Mutating an antibody Fv against a halobacterial DUF433 protein

The target was a DUF433 domain-containing protein from Halobacteria: MFGNARILLNHLNNKYGIVMVRVVETEGVLGGKPRIKGTRVSAEQVYEMYRQKDMSPTEIAEILPSVDLEGVESAIMYEQSC

The starting Fv, numbered sequentially along each chain, was: VH: QVQLQESGAELVRPGASVKLSCKASGYDIDSLLMNWVKQRPGQGLEWIGNINLTNGKTNYNQKFKDKATLTVDKSSNTAYIQLSSPTSEDSAVYYCTRDNNYLDYWGQGTTLTVSA VL: DIQLTQSPALMSASPGEKVTMTCSASSSVFYVYWYQQKPRSSPKPWIYLTSNLVSGVPARFSGSGSGTSYSLTISSMEAEDAATYYCQQVSGYRWTFGGGTKLELK

This is the structural model for those sequences.
Amino acid sequence: MFGNARILLNHLNNKYGIVMVRVVETEGVLGGKPRIKGTRVSAEQVYEMYRQKDMSPTEIAEILPSVDLEGVESAIMYEQSC
Amino acid sequence: QVQLQESGAELVRPGASVKLSCKASGYDIDSLLMNWVKQRPGQGLEWIGNINLTNGKTNYNQKFKDKATLTVDKSSNTAYIQLSSPTSEDSAVYYCTRDNNYLDYWGQGTTLTVSA
Amino acid sequence: DIQLTQSPALMSASPGEKVTMTCSASSSVFYVYWYQQKPRSSPKPWIYLTSNLVSGVPARFSGSGSGTSYSLTISSMEAEDAATYYCQQVSGYRWTFGGGTKLELK
Repeated sequence: MFGNARILLNHLNNKYGIVMVRVVETEGVLGGKPRIKGTRVSAEQVYEMYRQKDMSPTEIAEILPSVDLEGVESAIMYEQSC
Repeated sequence: QVQLQESGAELVRPGASVKLSCKASGYDIDSLLMNWVKQRPGQGLEWIGNINLTNGKTNYNQKFKDKATLTVDKSSNTAYIQLSSPTSEDSAVYYCTRDNNYLDYWGQGTTLTVSA
Repeated sequence: DIQLTQSPALMSASPGEKVTMTCSASSSVFYVYWYQQKPRSSPKPWIYLTSNLVSGVPARFSGSGSGTSYSLTISSMEAEDAATYYCQQVSGYRWTFGGGTKLELK
């Protein structure tokens, strides 16, 4: 069971590695919360917009235009993998 | 340490084209939209448009489409706004402000005065 | 384009008084943002995504609303809160601001 989860996580990291590189944690920025690199947009914020406001990734990018669609997708995938 | 340094106050004659600048510095600025906002004396904020500092793509408020031209010099991280055929209606403070979840940093503003 | 109408344009409040100002959108938006501006100063971000306080904003401020109707509330007026407040929205890569509500200390 644990080995299968590691194999899946490795495949997800490999497949989405470039995408997940867009999410960083920095002490002193948003209390260290995972965020989209270069912004003050937390991955949690994007996921709330996606799930609680039922916004598409495209709609989110249009409201957060300094974060491109790949950054939005990165944040969603990061939160889904937690 | 993020800073938006705008060019100094300008006094121009009507019709004399003018170009204002906004130099961005600090970490994590390579994927930023830079917005320009106009504020006439004693009046509210008007969004002029924005430019992507990485690729130079622009979005304009339709009201300003024939008045303002936004450009960027990527090598110096400097955004520009050029105002064509200025009139007294263009006398205002012009702010650059970056979009980062919200308009998080604002330049100090450049006062443009178009003399009579 | 979506138009934002702020009401009232001008108001005053005594220290300790509850203050509420409104921002109405011409069509539904997902979020509204608020900016504070004092004379001879650049605007400051104040509230984002309708209800989140920007870091350093006093807890007496709150934002609420949905659809076309949004508000900013100060639970107890302080002298330093005298300023002009602008609401703002973004949709389709276009920003619009409300006309502002000027709040004066009575």

All structures and binding outcomes here are computational predictions, and none came from an assay.

Relative to the starting design, light L49Y made a far poorer predicted binder. Light Leu49, in CDR-L2, had rested against target Gln45. The variant could not be placed reliably on the target, so it is only a guess that the ring was too bulky.

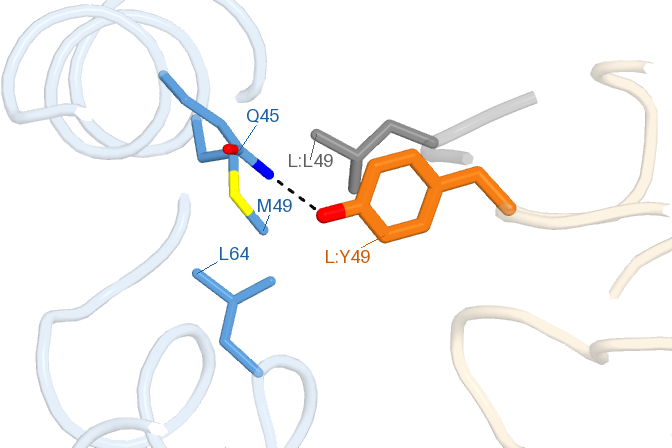
Light L49Y, with the old side chain gray, the new one orange, and target Gln45, Met49 and Leu64 blue. Here and below, any dashes link polar atoms that lie close in one sampled model; the discussion ignores those that don't recur across predictions.

Light F30L was flagged for a large predicted loss of affinity. Light Phe30, in CDR-L1, had lain against target Met55 and Glu59, and leucine gave no trustworthy pose. Both side chains are hydrophobic, so the ring's flat face or reach may have mattered.

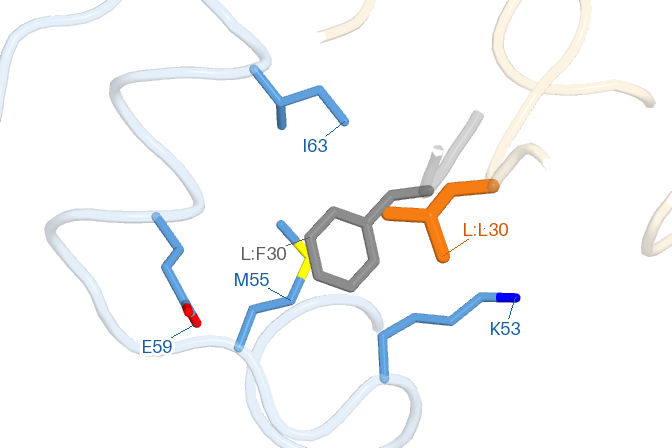
Light F30L beside target Lys53, Met55, Glu59 and Ile63.

With heavy N100D/light F30Y, predicted affinity climbed. Heavy Asp100, in CDR-H3, kept the asparagine's packing against target Thr39 and Arg40 and its hydrogen bond to the Arg40 backbone. Light Tyr30 kept the old ring's contacts, reached target Ile63 and hydrogen-bonded to Glu59, while heavy Asp99 lost its bonds to target Ser66. Either the negative charge near arginine or the new hydroxyl could have helped. The pair became the running best.

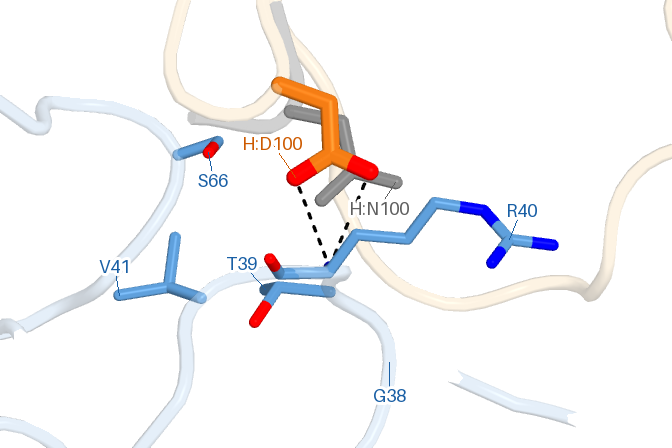
Heavy N100D beside target Thr39, Arg40 and Ser66.

For heavy I29L, the computed verdict was neutral, and the mutation was not kept. Neither residue at this CDR-H1 position touched the target consistently. Elsewhere, light Tyr93 gained a backbone hydrogen bond with target Glu62, and heavy Arg98 came near the like charge of target Arg40, changes that may have offset each other.

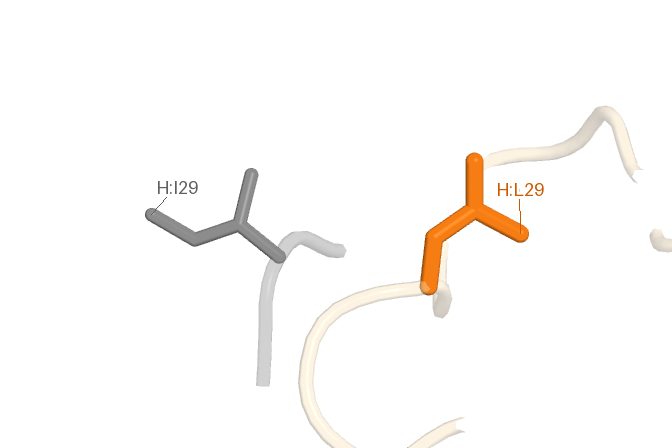
Heavy I29L, with the old binder overlaid on the new pose and no target residue near enough to draw.

Compared with the running best, heavy D100E made a poorer predicted binder. Glutamate kept the contacts with target Thr39 and Arg40 and added a hydrogen bond from its backbone to Ser66. Target Pro65, however, lost contact with light Tyr93 and met heavy Asp99. Since the charge was unchanged, the extra length probably disturbed the fit.

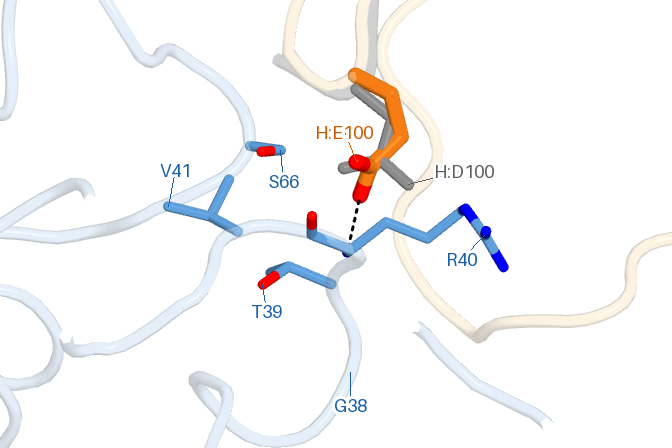
Heavy D100E beside target Thr39, Arg40 and Ser66.

Light Y93R was flagged for a large predicted gain in affinity and joined the running best. Like tyrosine, this CDR-L3 arginine lay against target Glu62 and Pro65, and it added a backbone-to-backbone hydrogen bond with Glu62. Heavy Leu33 and Asp99 also gained bonds to target Ser66. A flexible, positive side chain plausibly suited the acidic neighborhood of Glu62, although no salt bridge appeared.

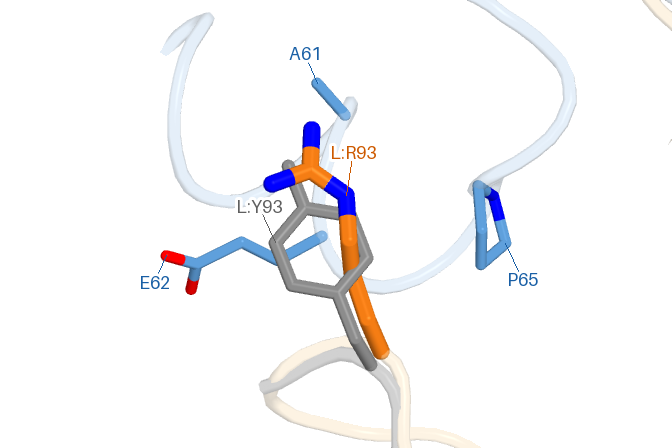
Light Y93R beside target Ala61, Glu62 and Pro65.

Where light V90W was made, modelled affinity fell sharply. Light Val90, in CDR-L3, had sat against target Ile63 and Pro65. Tryptophan kept both contacts and bonded to the target Glu62 backbone, but heavy Leu33 and Asp99 lost bonds to target Ser66, and light Tyr30 stopped packing against target Glu59. The large ring likely pushed its neighbors out of place.

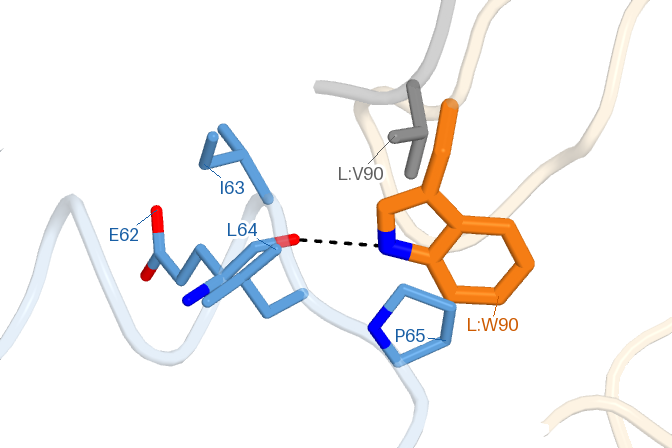
Light V90W beside target Glu62, Ile63 and Pro65.

For heavy D99L, the predicted verdict was strongly unfavorable. Heavy Asp99, in CDR-H3, had hydrogen-bonded to the side chain and backbone of target Ser66, whereas leucine only leaned on Pro65. The pose shifted, costing contacts at heavy Leu33, heavy Asp100 and light Val90. A nonpolar side chain seemed a poor match for this polar spot.

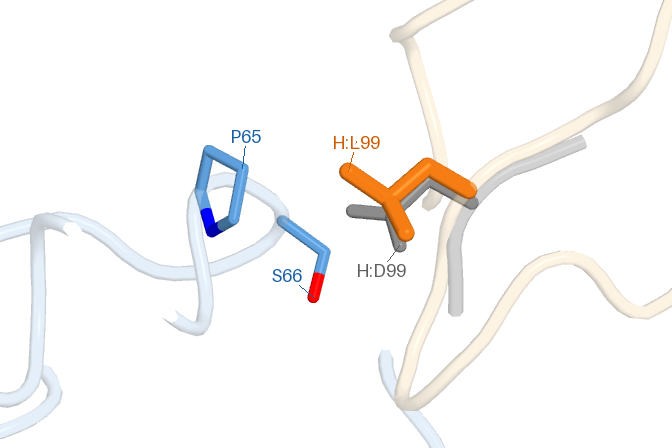
Heavy D99L beside target Pro65 and Ser66.

Against the running best, heavy N101Q gave a much weaker predicted binder. Heavy Asn101, in CDR-H3, had touched target Val41 and hydrogen-bonded to Gln45. Glutamine yielded no dependable pose. It carries the same amide one carbon farther out, which suggested a tight limit on length.

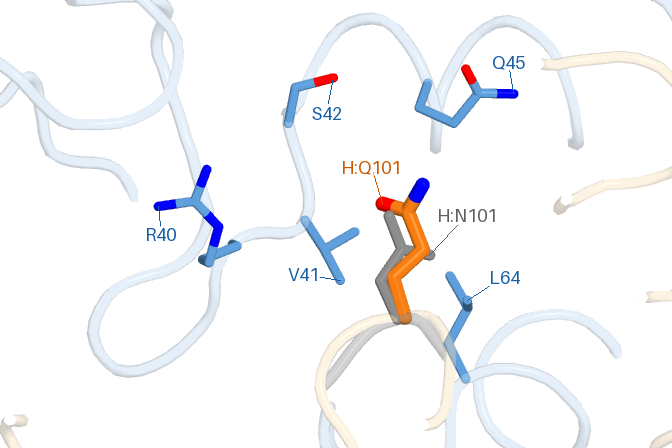
Heavy N101Q beside target Val41, Gln45 and Leu64.

Light Y31R/R93I was flagged for a steep predicted loss of affinity. Light Tyr31, in CDR-L1, had nestled against target Met49, Lys53 and Ile63, but arginine there held no lasting contact. The Fv adopted a different pose, with light Ile93 against target Tyr50, Pro57, Glu73, Ile76 and Met77. Putting a positive charge near Lys53 could have hurt, as could removing light Arg93, and this variant did not separate the two.

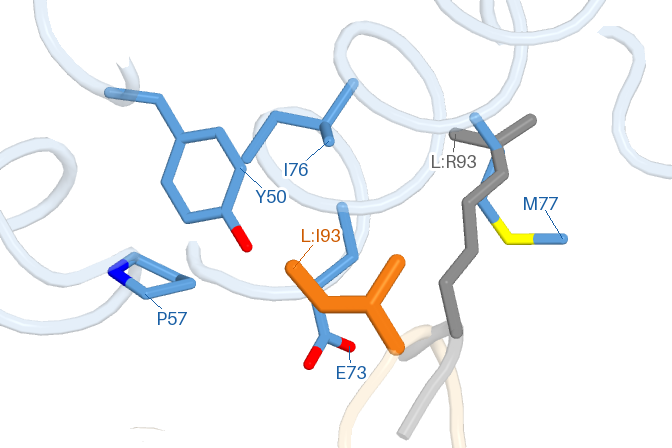
Light R93I beside target Tyr50, Pro57, Glu73, Ile76 and Met77, with the old binder overlaid on the new pose.

With light W95Y, predicted affinity rose, and the mutation entered the running best. Both rings at this CDR-L3 position rested on target Pro65. Light Arg93 gained a hydrogen bond to the target Val67 backbone, and the backbone of heavy Asn101 bonded to target Ser66 as heavy Leu33 and Asp99 lost bonds to it. The smaller ring may have let the neighboring loops settle better.

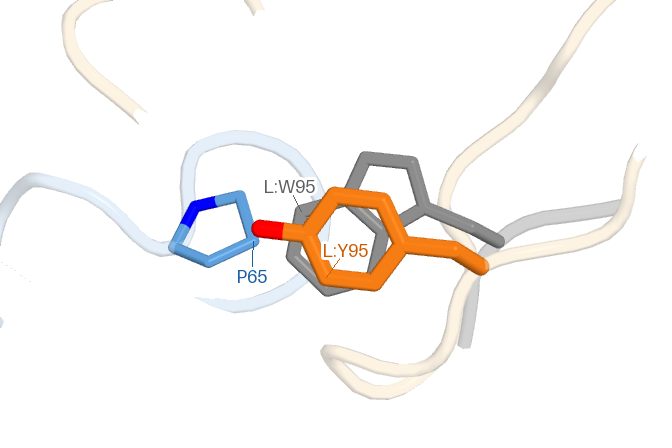
Light W95Y beside target Pro65.

The computed verdict on light Y30V/Y95W was strongly unfavorable. Light Val30 touched target Lys53, Met55 and Ile63 but lacked tyrosine's bond to Glu59. Light Trp95 still met target Pro65, while light Leu49 lost contact with target Met49. Undoing the previous gain probably explained part of the drop, and losing the ring at light 30 echoed F30L.

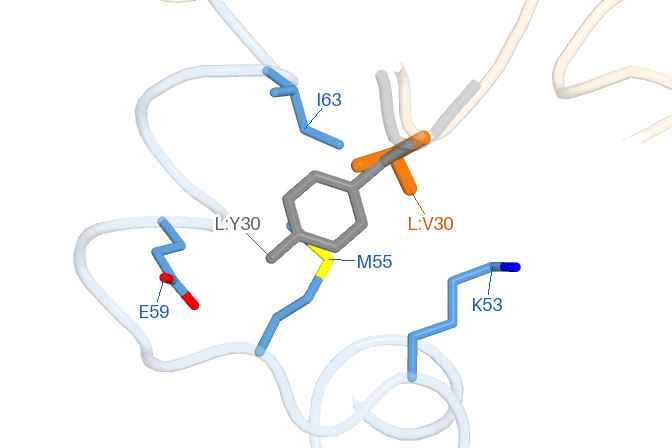
Light Y30V beside target Lys53, Met55, Glu59 and Ile63.

Relative to the running best, heavy Y27N made a roughly equivalent predicted binder and was not carried forward. This CDR-H1 position had no stable target contact before or after, which probably explained its tolerance. Light Tyr30 picked up a contact with target Ile63 without evident benefit.

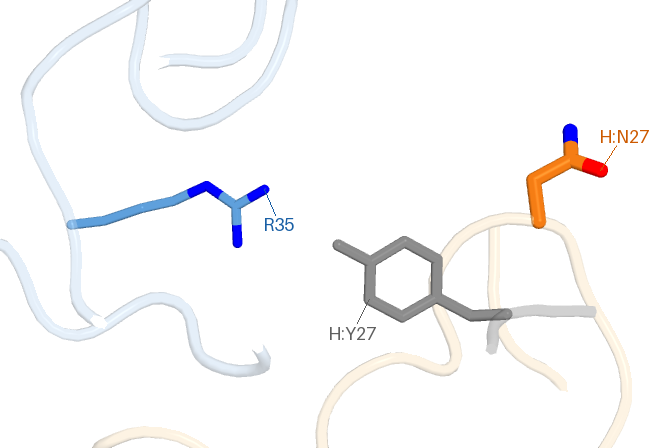
Heavy Y27N shown with target Arg35.

Heavy Y27S/light L49N was flagged for a large predicted drop in affinity. Heavy position 27 again stayed out of the interface. Light Leu49 had packed against target Gln45 and Met49, whereas asparagine only grazed Gln45. That lost hydrophobic packing was the likelier cause, though neither mutation was tested alone.

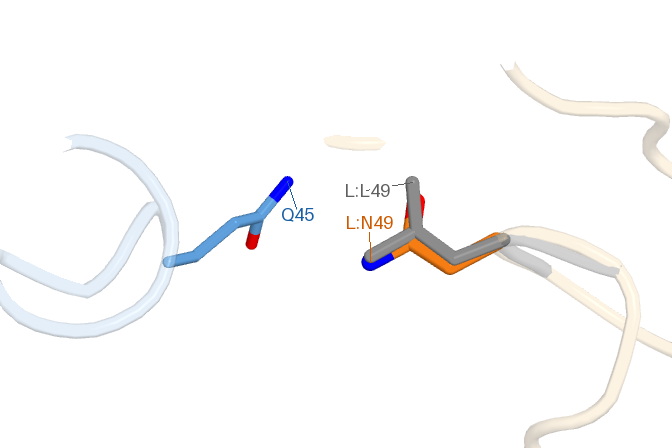
Light L49N near target Gln45, with the old binder overlaid on the new pose.

Where light R93Y was made, predicted affinity slipped. Tyrosine retained the packing against target Glu62 and Pro65 and the backbone-to-backbone bond with Glu62, but lost arginine's hydrogen bonds to the backbones of Ala61, Pro65 and Val67. Heavy-chain bonds to target Ser66 also rearranged. Arginine's advantage here seemed to lie in its guanidinium group, which can donate to several carbonyls at once.

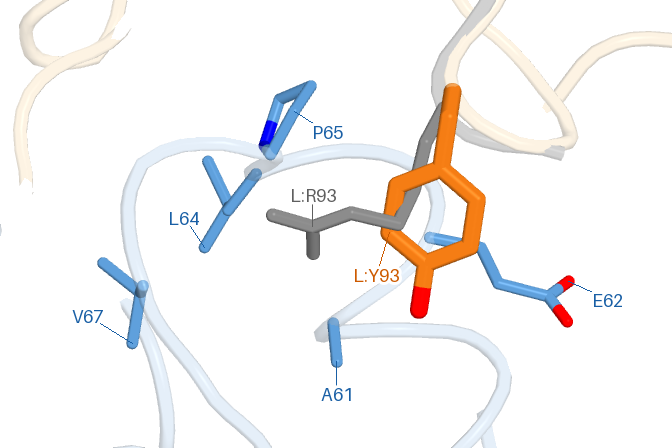
Light R93Y beside target Ala61, Glu62, Pro65 and Val67.

For light Y30F, the predicted verdict was neutral, so tyrosine stayed. Phenylalanine lost the hydrogen bond to target Glu59 but lay against Met55 and Glu59, and its backbone bonded to target Lys53. The ring thus appeared to matter more than the hydroxyl. That hinted that heavy N100D drove the earlier paired gain, although the background had since changed.

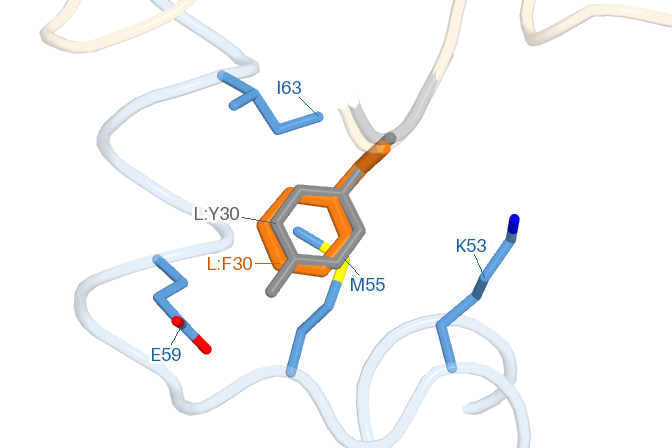
Light Y30F beside target Lys53, Met55, Glu59 and Ile63.

The overall best carried heavy N100D and light F30Y/Y93R/W95Y, had a confidently modelled interface, and was predicted to bind far better than the start: VH: QVQLQESGAELVRPGASVKLSCKASGYDIDSLLMNWVKQRPGQGLEWIGNINLTNGKTNYNQKFKDKATLTVDKSSNTAYIQLSSPTSEDSAVYYCTRDDNYLDYWGQGTTLTVSA VL: DIQLTQSPALMSASPGEKVTMTCSASSSVYYVYWYQQKPRSSPKPWIYLTSNLVSGVPARFSGSGSGTSYSLTISSMEAEDAATYYCQQVSGRRYTFGGGTKLELK

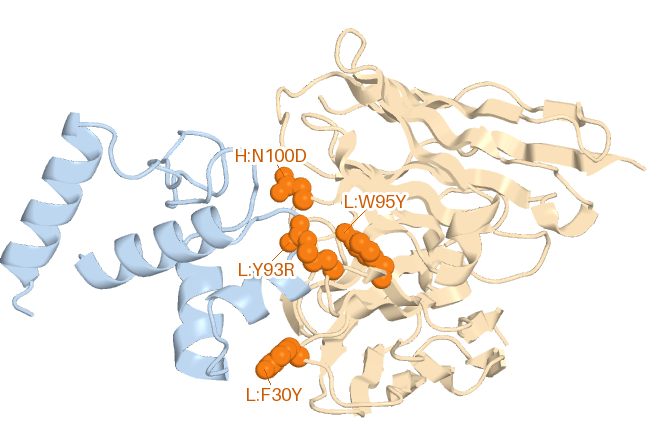
The whole final complex, with the target pale blue, the binder pale orange and the side chains that differ from the start as orange spheres.

In the light chain, the predictions favored arginine at 93, reaching the target backbone around Ala61, Pro65 and Val67, and an aromatic ring at 30 against target Met55 and Glu59. They preferred leucine at 49 against target Gln45 and Met49, and a compact valine at 90 with tyrosine at 95 around target Pro65. Light Tyr31 and heavy Leu33 also supplied packing, but the former was changed only in a pair and the latter never. In the heavy chain, they favored short polar residues across CDR-H3: Asp99, Asp100 by target Arg40, and Asn101 by target Gln45. Heavy 27 and 29 offered no predicted gain.

The predictions argued against lengthening heavy 100 or 101, putting leucine at heavy 99, placing large rings at light 49 or 90, and removing the ring at light 30. Overall they favored side chains sized to their spots, since an added hydrogen bond did not make up for disturbed contacts nearby.